# Side-chain substitutions in a minibinder against HsaB

How do you grip a surface where a helix lies beside a strand, and small nonpolar patches are mixed with charges, histidines and exposed backbone? A binder has to cover the greasy parts while giving buried polar groups a partner. That is the problem at this site on HsaB, the reductase subunit of a flavin-dependent monooxygenase. All structures and binding outcomes here are computed, and none comes from an assay.

Target sequence: MTIVPQSCTSAMFGDLMAELPAGVAVVTVGDGGTPKGLVVTSLTAYTANPPSILVSVAHTSRSYDSLLAASHFGVHVLQVGQDEVAGKFASKDEDKFAGIDWEWDGDVPKVNGSLAYLKCETSKAFHHLDHTVLIGEIGDVDRDEAAEPMLYLRRRFAWRVSG

Starting minibinder (91 residues): SPMSPEEYKKGKIILDENFDDLVDAIRNGLGKGSVRFYLRQMVKAFPGNGDEAIKLYQQKVEEVEDPEVRKKLEEALAVIEELVAEAEAAQ

Predicted structure:
């Protein structure tokens, strides 16, 4: 079989990334008493020393400016069954928090019922092209040891991990 | 000043790097949140010594040649002053 090299188009990039299984996370931030958030599949472990994660956020996100302005943000690893939560934060709704079980954790909106909640302080931001990579140092953590992670694969959320 | 010479040198490196990032953010039209973030990193580089962060910031602003960028950096002086006040109140 002969493989002819191709330049990667934006459409090909999307198709290739769809084959990479990803966790689903909701990133939240407060802005003057208004909760904001977005869903991401870019959450990745960064380092354990100190415990830190990274996320990539588009500059066009309605939450972007608030994420950079705030000292802290929340990261919520979604569990199986949180499809409506993922859908709300992916939507263009004016109030993404309407109907969501959430509460303030200081200045950070905390979405209840997730597999894990990580209260983060942004330690570094790398803006480049149309995105910024945020490095968040994890402070307080809340987790549900019985929960199973939501998976995103082939542009779908309804996957289950089997042994 | 409670900072050792080594701590001060490290703080200045961090401040200089975040200043360069701030200038780049302004040139790329990034919003006030990005401006606030980079200024906060400069303040955090001088813990307990926010007045030094402000002084160094002002010195860096005077070195900027682009008048549109310099104007925005001058406008941001109120932001870094606010951040220093916030950091002091949290202690």

The binder uses its first two helices and the loop between them. They face the target's helix around Tyr64 to Ala69 and its strand from Glu121 to His128. Each mutant is built on, and compared with, the baseline: the best design so far.

## Gly33→Ser

Gly33→Ser, early in helix 2, is predicted to bind worse. The glycine backbone hydrogen-bonds to target Asp65, while the serine mutant has no reliable docked position. Such a close approach probably leaves little room for a side chain.

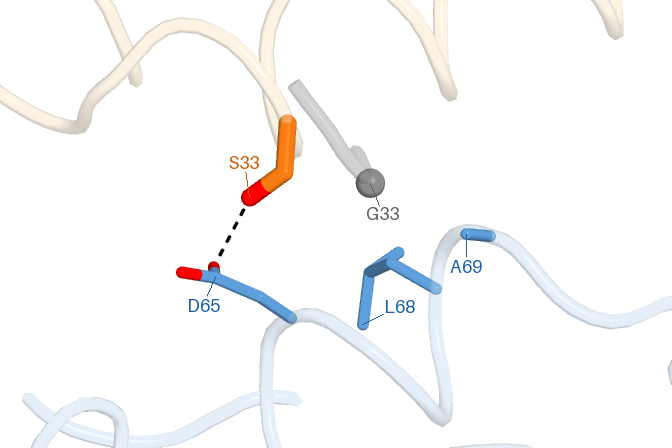
Gly33→Ser near target Asp65, Leu68 and Ala69, with the old side chain gray, the new one orange and target residues blue. In every panel, a dashed line is a polar contact in that particular model; the text goes by what most predictions agree on, which may be fewer bonds.

## Lys32→Pro

Lys32→Pro is a better predicted binder and becomes the baseline. A backbone hydrogen bond to target Asp65 gives way to packing against that residue. Proline suits the first turn of a helix, so it may stiffen the start of helix 2.

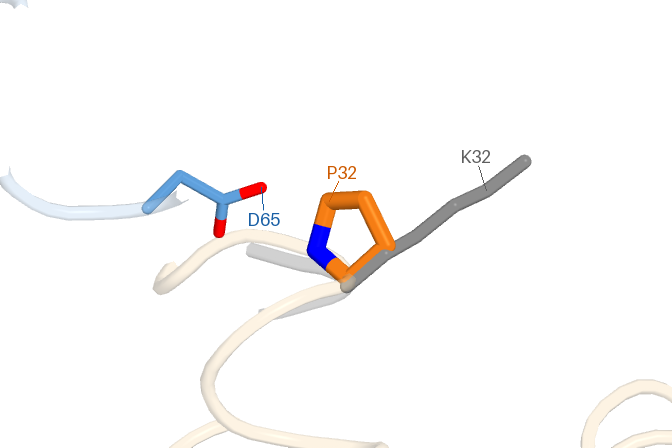
Lys32→Pro beside target Asp65.

## Tyr38→Glu, Gln41→Ile

This helix 2 pair scores far below the baseline. Tyr38 packs against and hydrogen-bonds to target His127, and Gln41 grazes target Ser123. The mutant cannot be placed with confidence, and neither substitution can be singled out.

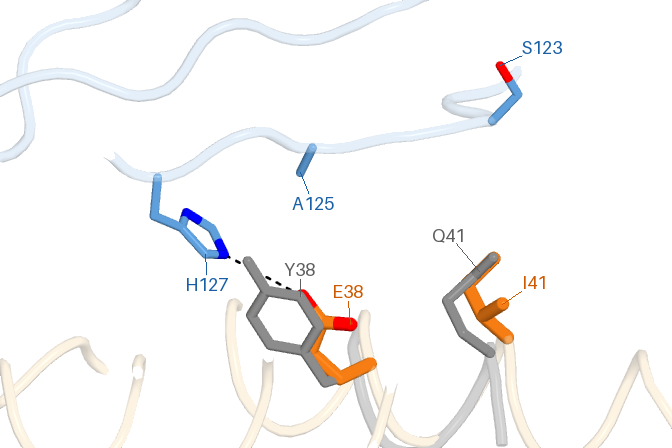
Tyr38→Glu and Gln41→Ile with target Ser123, Ala125 and His127.

## Ala25→Val, Pro32→Glu, Arg36→Lys

These three together are predicted to impair binding severely. In the baseline, Ala25 in helix 1 brushes target His127, while Pro32 and Arg36 rest on target Asp65 and Ala69. The mutant's docking is uncertain. Glutamate near Asp65 could be repulsive, though that effect is not isolated.

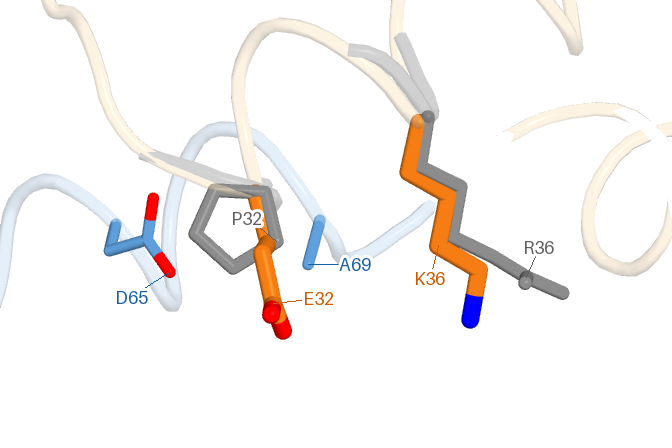
Pro32→Glu and Arg36→Lys with target Asp65 and Ala69.

## Ser34→Ala

Ser34→Ala, in helix 2, is a much poorer predicted binder. Removing the hydroxyl removes a hydrogen bond to target Tyr64, leaving only faint contacts. Binder Asp24 also loses its bond to target His127, although Arg40 gains packing on target Ser71. The hydroxyl appears to help position the wider interface.

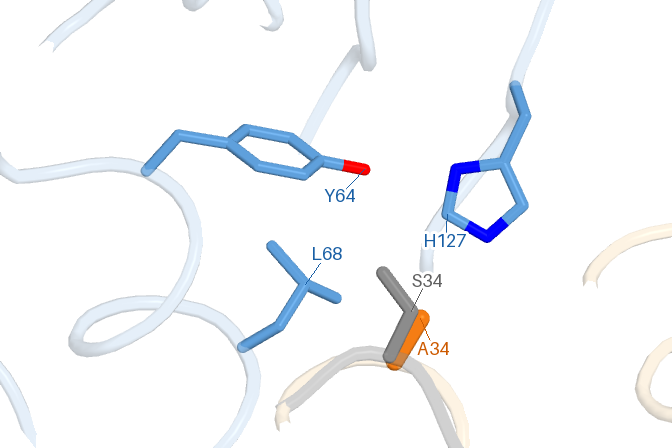
Ser34→Ala among target Tyr64, Leu68 and His127.

## Asp24→Asn, Leu30→Val

The combination is computed to be strongly unfavorable. Asp24 in helix 1 hydrogen-bonds to target His127, and Leu30 in the loop packs against target His59 and His127. No dependable complex emerges for the mutant. Valine may be too short to reach both rings, but the lost charge could also matter.

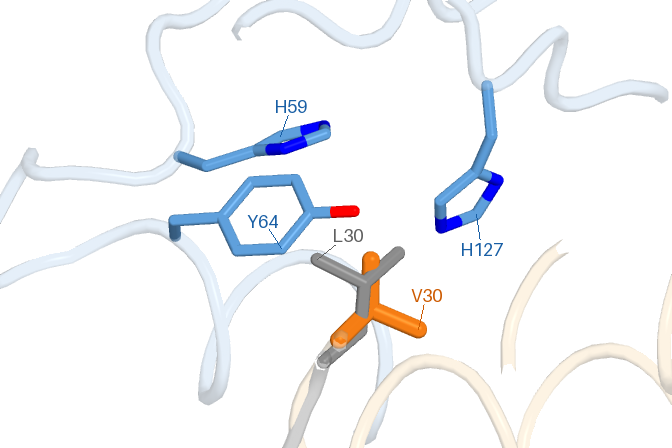
Leu30→Val with target His59, Tyr64 and His127.

## Asn28→Met, Phe37→Val

This mutant is predicted to bind better, and both substitutions join the baseline. Asn28 in helix 1 has no stable contact, whereas methionine packs on target His127. In helix 2, valine keeps phenylalanine's contacts with target Leu68 and Ala125 but gives up Thr122 and Lys124.

Binder Tyr38 gains packing on target Phe126 and a bond to the His127 backbone, and Arg40 now rests on target Ser71. A smaller residue at 37 may let the helix settle against the strand, or methionine may supply the gain.

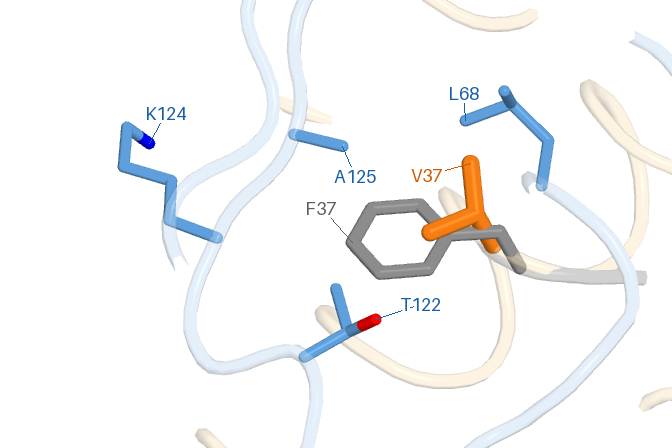
Phe37→Val with target Leu68, Thr122, Lys124 and Ala125.

## Met28→Arg, Gly33→Met, Lys44→Glu

The triple mutant is predicted to bind much worse. It has no convincing docked arrangement. The replaced residues supply packing on target His127 and hydrogen bonds to target Asp65 and the Thr122 backbone, respectively. Bulk at 33 is a suspect, given the serine result, as is reversing the charge at 44, further along helix 2.

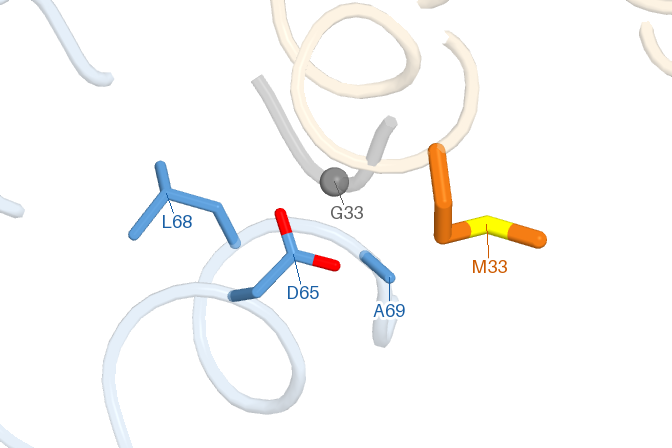
Gly33→Met overlaid on the baseline pose, with target Asp65, Leu68 and Ala69.

## Gly33→His, Gln41→Met, Lys44→Thr

This set scores far below the baseline. Its binding mode is unresolved. Besides crowding position 33, it removes the polar side chains of Gln41 and Lys44, which bond to the target backbone at Ala125 and Thr122. Any of these changes could be costly.

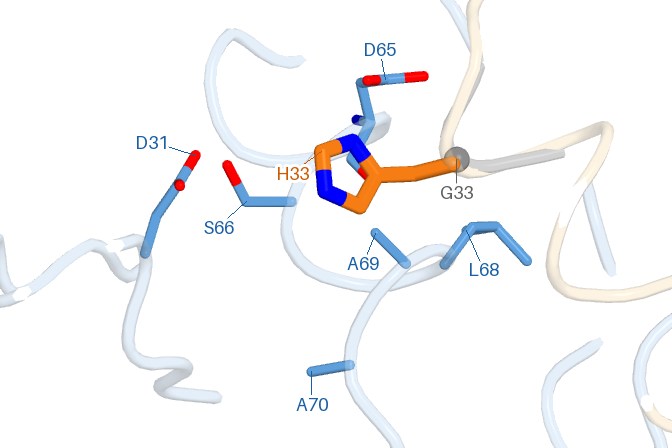
Gly33→His overlaid on the baseline pose, with target residues including Asp65, Leu68 and Ala69.

## Asp21→Gly, Gln41→Ile

Together these are predicted to impair binding greatly. Asp21 in helix 1 only skims target Phe126 and His127, but Gln41 packs on target Lys124 and bonds to the Ala125 backbone. Isoleucine's side chain cannot make that bond, which may be why the mutant finds no clear placement.

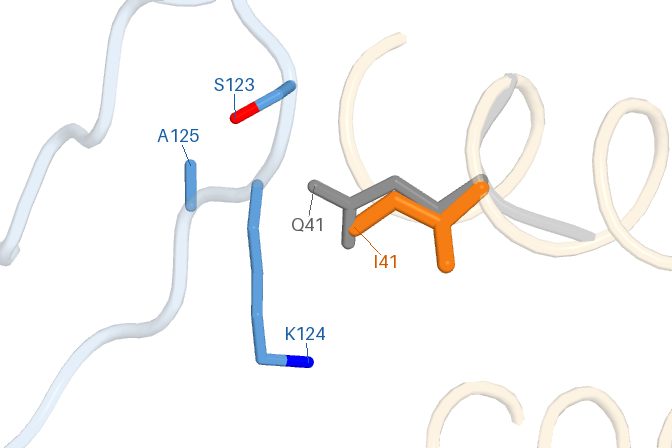
Gln41→Ile overlaid on the baseline pose, with target Ser123, Lys124 and Ala125.

## Ser34→Ala, Gln41→Ile

This pair is a far poorer predicted binder. It removes the side chains that bond to target Tyr64 and Ala125, and the docking is again unreliable. Ser34→Ala is damaging alone, so this says little about isoleucine.

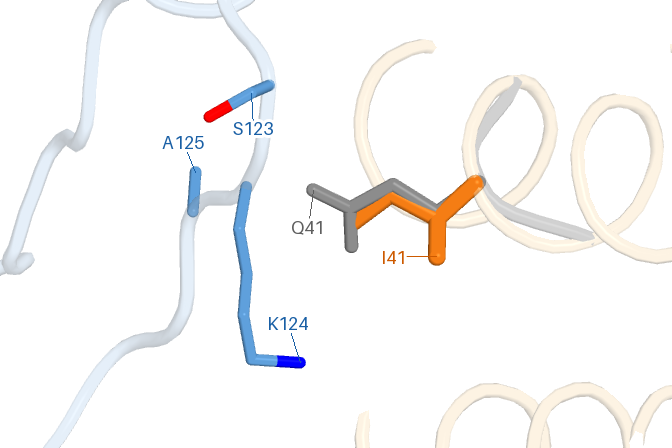
Gln41→Ile superimposed on the baseline pose, near target Ser123, Lys124 and Ala125.

## Met28→Gln, Gly31→Asp, Val37→Tyr

These substitutions are computed to be highly unfavorable. Gln28 loses methionine's packing on target His127. In the binder's loop, Asp31 presses against target Tyr64 and Asp65, bringing two negative charges together.

Tyr37 adds packing on target Thr122 and Lys124 and a bond to the Ala125 backbone. Meanwhile binder Asp24 lets go of target His127, and Tyr38 of Phe126. Extra contacts at one position need not improve the whole interface.

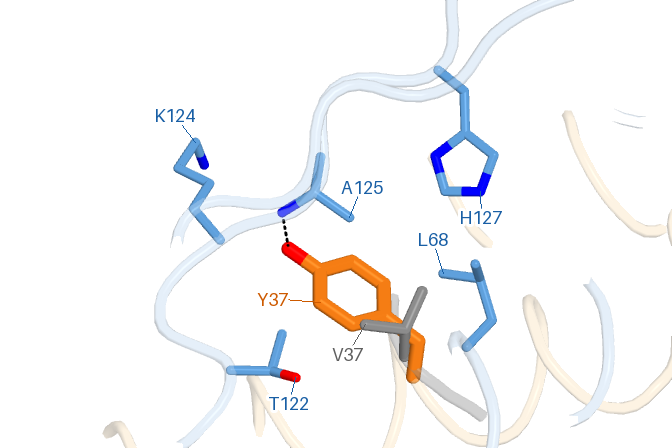
Val37→Tyr with target Leu68, Thr122, Lys124, Ala125 and His127.

## Asp21→Gly, Asp24→Thr, Tyr38→Glu

This mutant scores above the baseline and replaces it. Gly21 and Thr24 make only glancing contact with target His127. Glu38 keeps a hydrogen bond to that histidine but loses tyrosine's packing and backbone bond. Binder Glu17 gains a salt bridge to target Lys124, and Gln41 shifts from target Lys124 and Ala125 toward Ser123.

The new salt bridge may offset the losses, but the contacts do not fully explain the gain. Gly21 and Glu38 each appear in a poor mutant above, both times with Ile41, so context seems to matter.

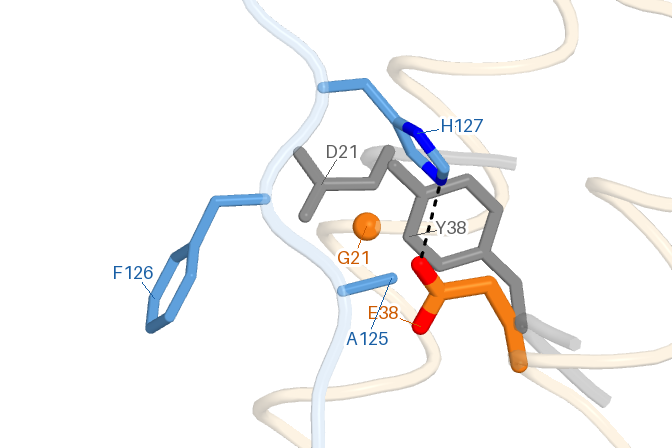
Tyr38→Glu and Asp21→Gly with target Ala125, Phe126 and His127.

## Ala25→Pro

Ala25→Pro is predicted to bind far worse. Proline packs on target His127, and binder residues 34, 36 and 37 gain contacts. However, Pro32 and Gly33 release target Asp65, and Lys44 loses its bond to the target's Thr122 backbone. Unlike position 32, this site lies within a helix, where proline probably distorts the backbone.

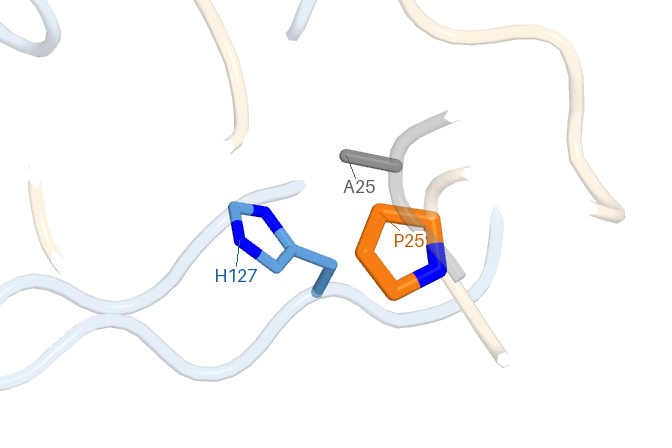
Ala25→Pro beside target His127.

## Arg40→His

Arg40→His, in helix 2, is predicted to impair binding sharply. Arginine bonds to the target's Ala69 backbone and packs on Ser71, while histidine just brushes Ser71. Binder Lys44 also loses its bond to target Thr122. Histidine likely lacks the reach needed here.

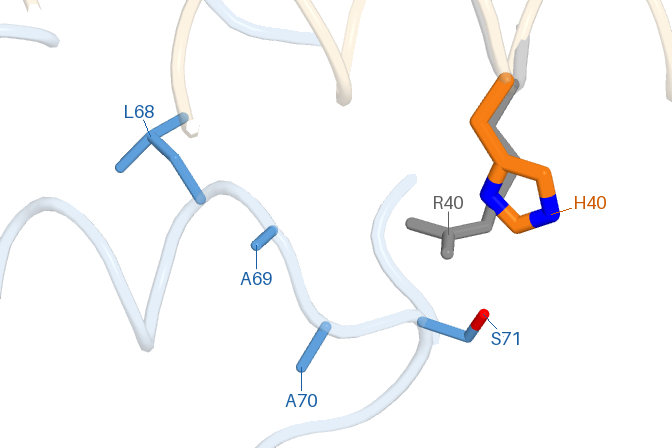
Arg40→His with target Leu68, Ala69, Ala70 and Ser71.

## Gly21→Asp, Met28→Asn, Val37→Phe

Restoring these three starting residues gives a much poorer predicted binder. Asp21 forms a salt bridge to target Lys124, but binder Glu17 loses its own. Asn28 gives up methionine's packing on target His127 and His128. Phe37 regains target Thr122 and Lys124, while Arg40 and Gln41 lose their packing on target Ser71 and Ser123. This supports Met28 with Val37, without separating their effects.

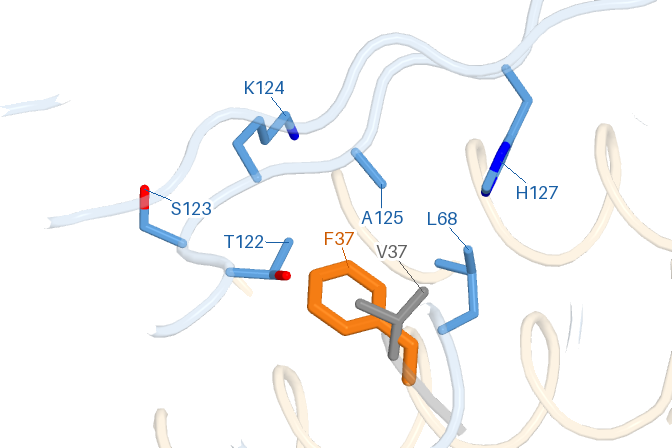
Val37→Phe with target Leu68, Thr122, Lys124 and Ala125.

## Leu30→Tyr, Lys44→Gln

The pair scores well below the baseline, a large drop. No trustworthy pose is found. Tyrosine may be too bulky for leucine's place against target His59 and His127, and neutral glutamine cannot keep Lys44's salt bridge to target Glu121.

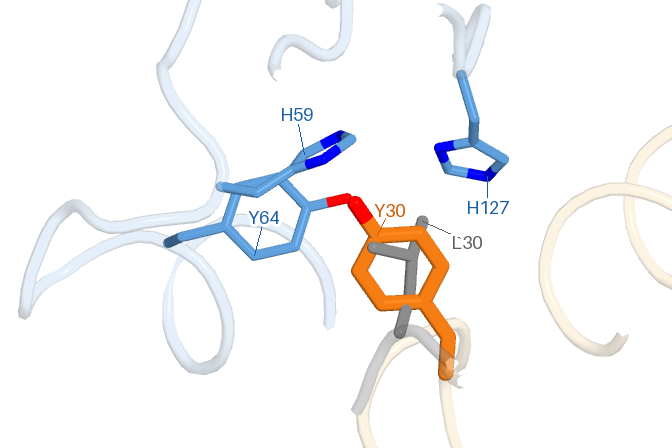
Leu30→Tyr overlaid on the baseline pose, with target His59, Tyr64 and His127.

## Lys12→His, Gln41→Ile

This mutant is predicted to bind about as well as the baseline, which stays in place. Position 12 in helix 1 has no lasting target contact either way. Ile41 still packs on target Ser123, though residues 41 and 44 both lose bonds to the Thr122 backbone. Val37 trades target Ala125 for Thr122. Isoleucine seems tolerable here, perhaps because Gln41 no longer bonds to Ala125 in this baseline.

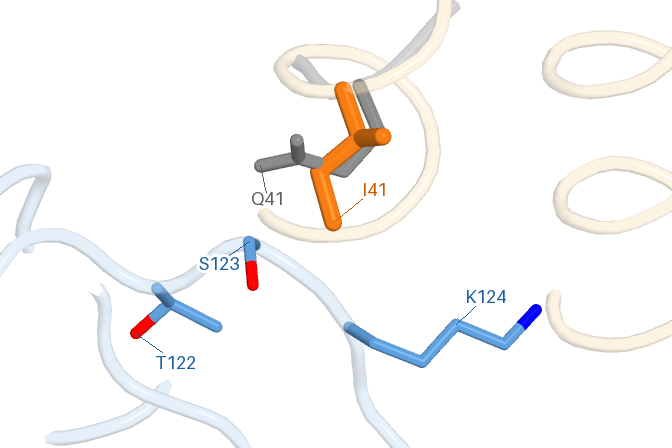
Gln41→Ile with target Thr122, Ser123 and Lys124.

## The final design

The best design carries Asp21→Gly, Asp24→Thr, Asn28→Met, Lys32→Pro, Phe37→Val and Tyr38→Glu. It is predicted to bind far better than the start, with a confidently modelled interface.

Final sequence: SPMSPEEYKKGKIILDENFDGLVTAIRMGLGPGSVRVELRQMVKAFPGNGDEAIKLYQQKVEEVEDPEVRKKLEEALAVIEELVAEAEAAQ

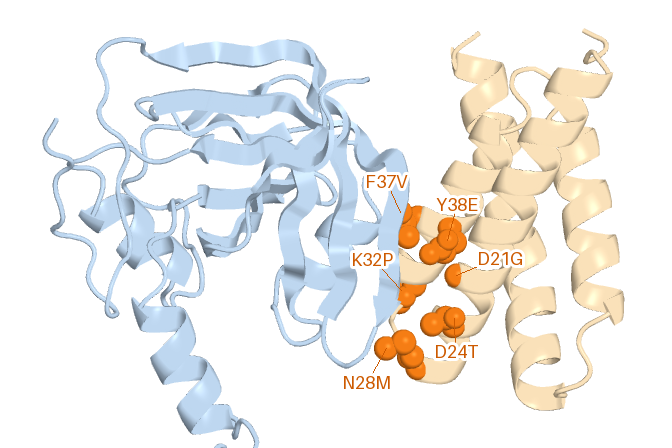
The final complex, with the target pale blue, the binder pale orange and side chains that differ from the start as orange spheres.

## What this target wants

Against the target's helix, the predictions favor a close fit: Pro32 and Gly33 at Asp65, the Ser34 hydroxyl for Tyr64, and a long Arg40 reaching the Ala69 backbone, with Arg36 packed alongside. Single substitutions support positions 32, 33, 34 and 40.

Elsewhere, the evidence comes from combined changes. The predictions favor nonpolar Met28 and Leu30 on the target's histidines, compact Val37 on Leu68 and Ala125, and a hydrogen-bond partner for His127 at position 38. Binder Glu17 and Lys44 complement the charges of target Lys124 and Glu121, while position 41 takes glutamine or, depending on context, isoleucine.

They disfavor side chains at 33, proline at 25, and removing the hydroxyl at 34 or shortening 40. More tentatively, avoid acids near target Asp65 and aromatic bulk at binder positions 30 and 37.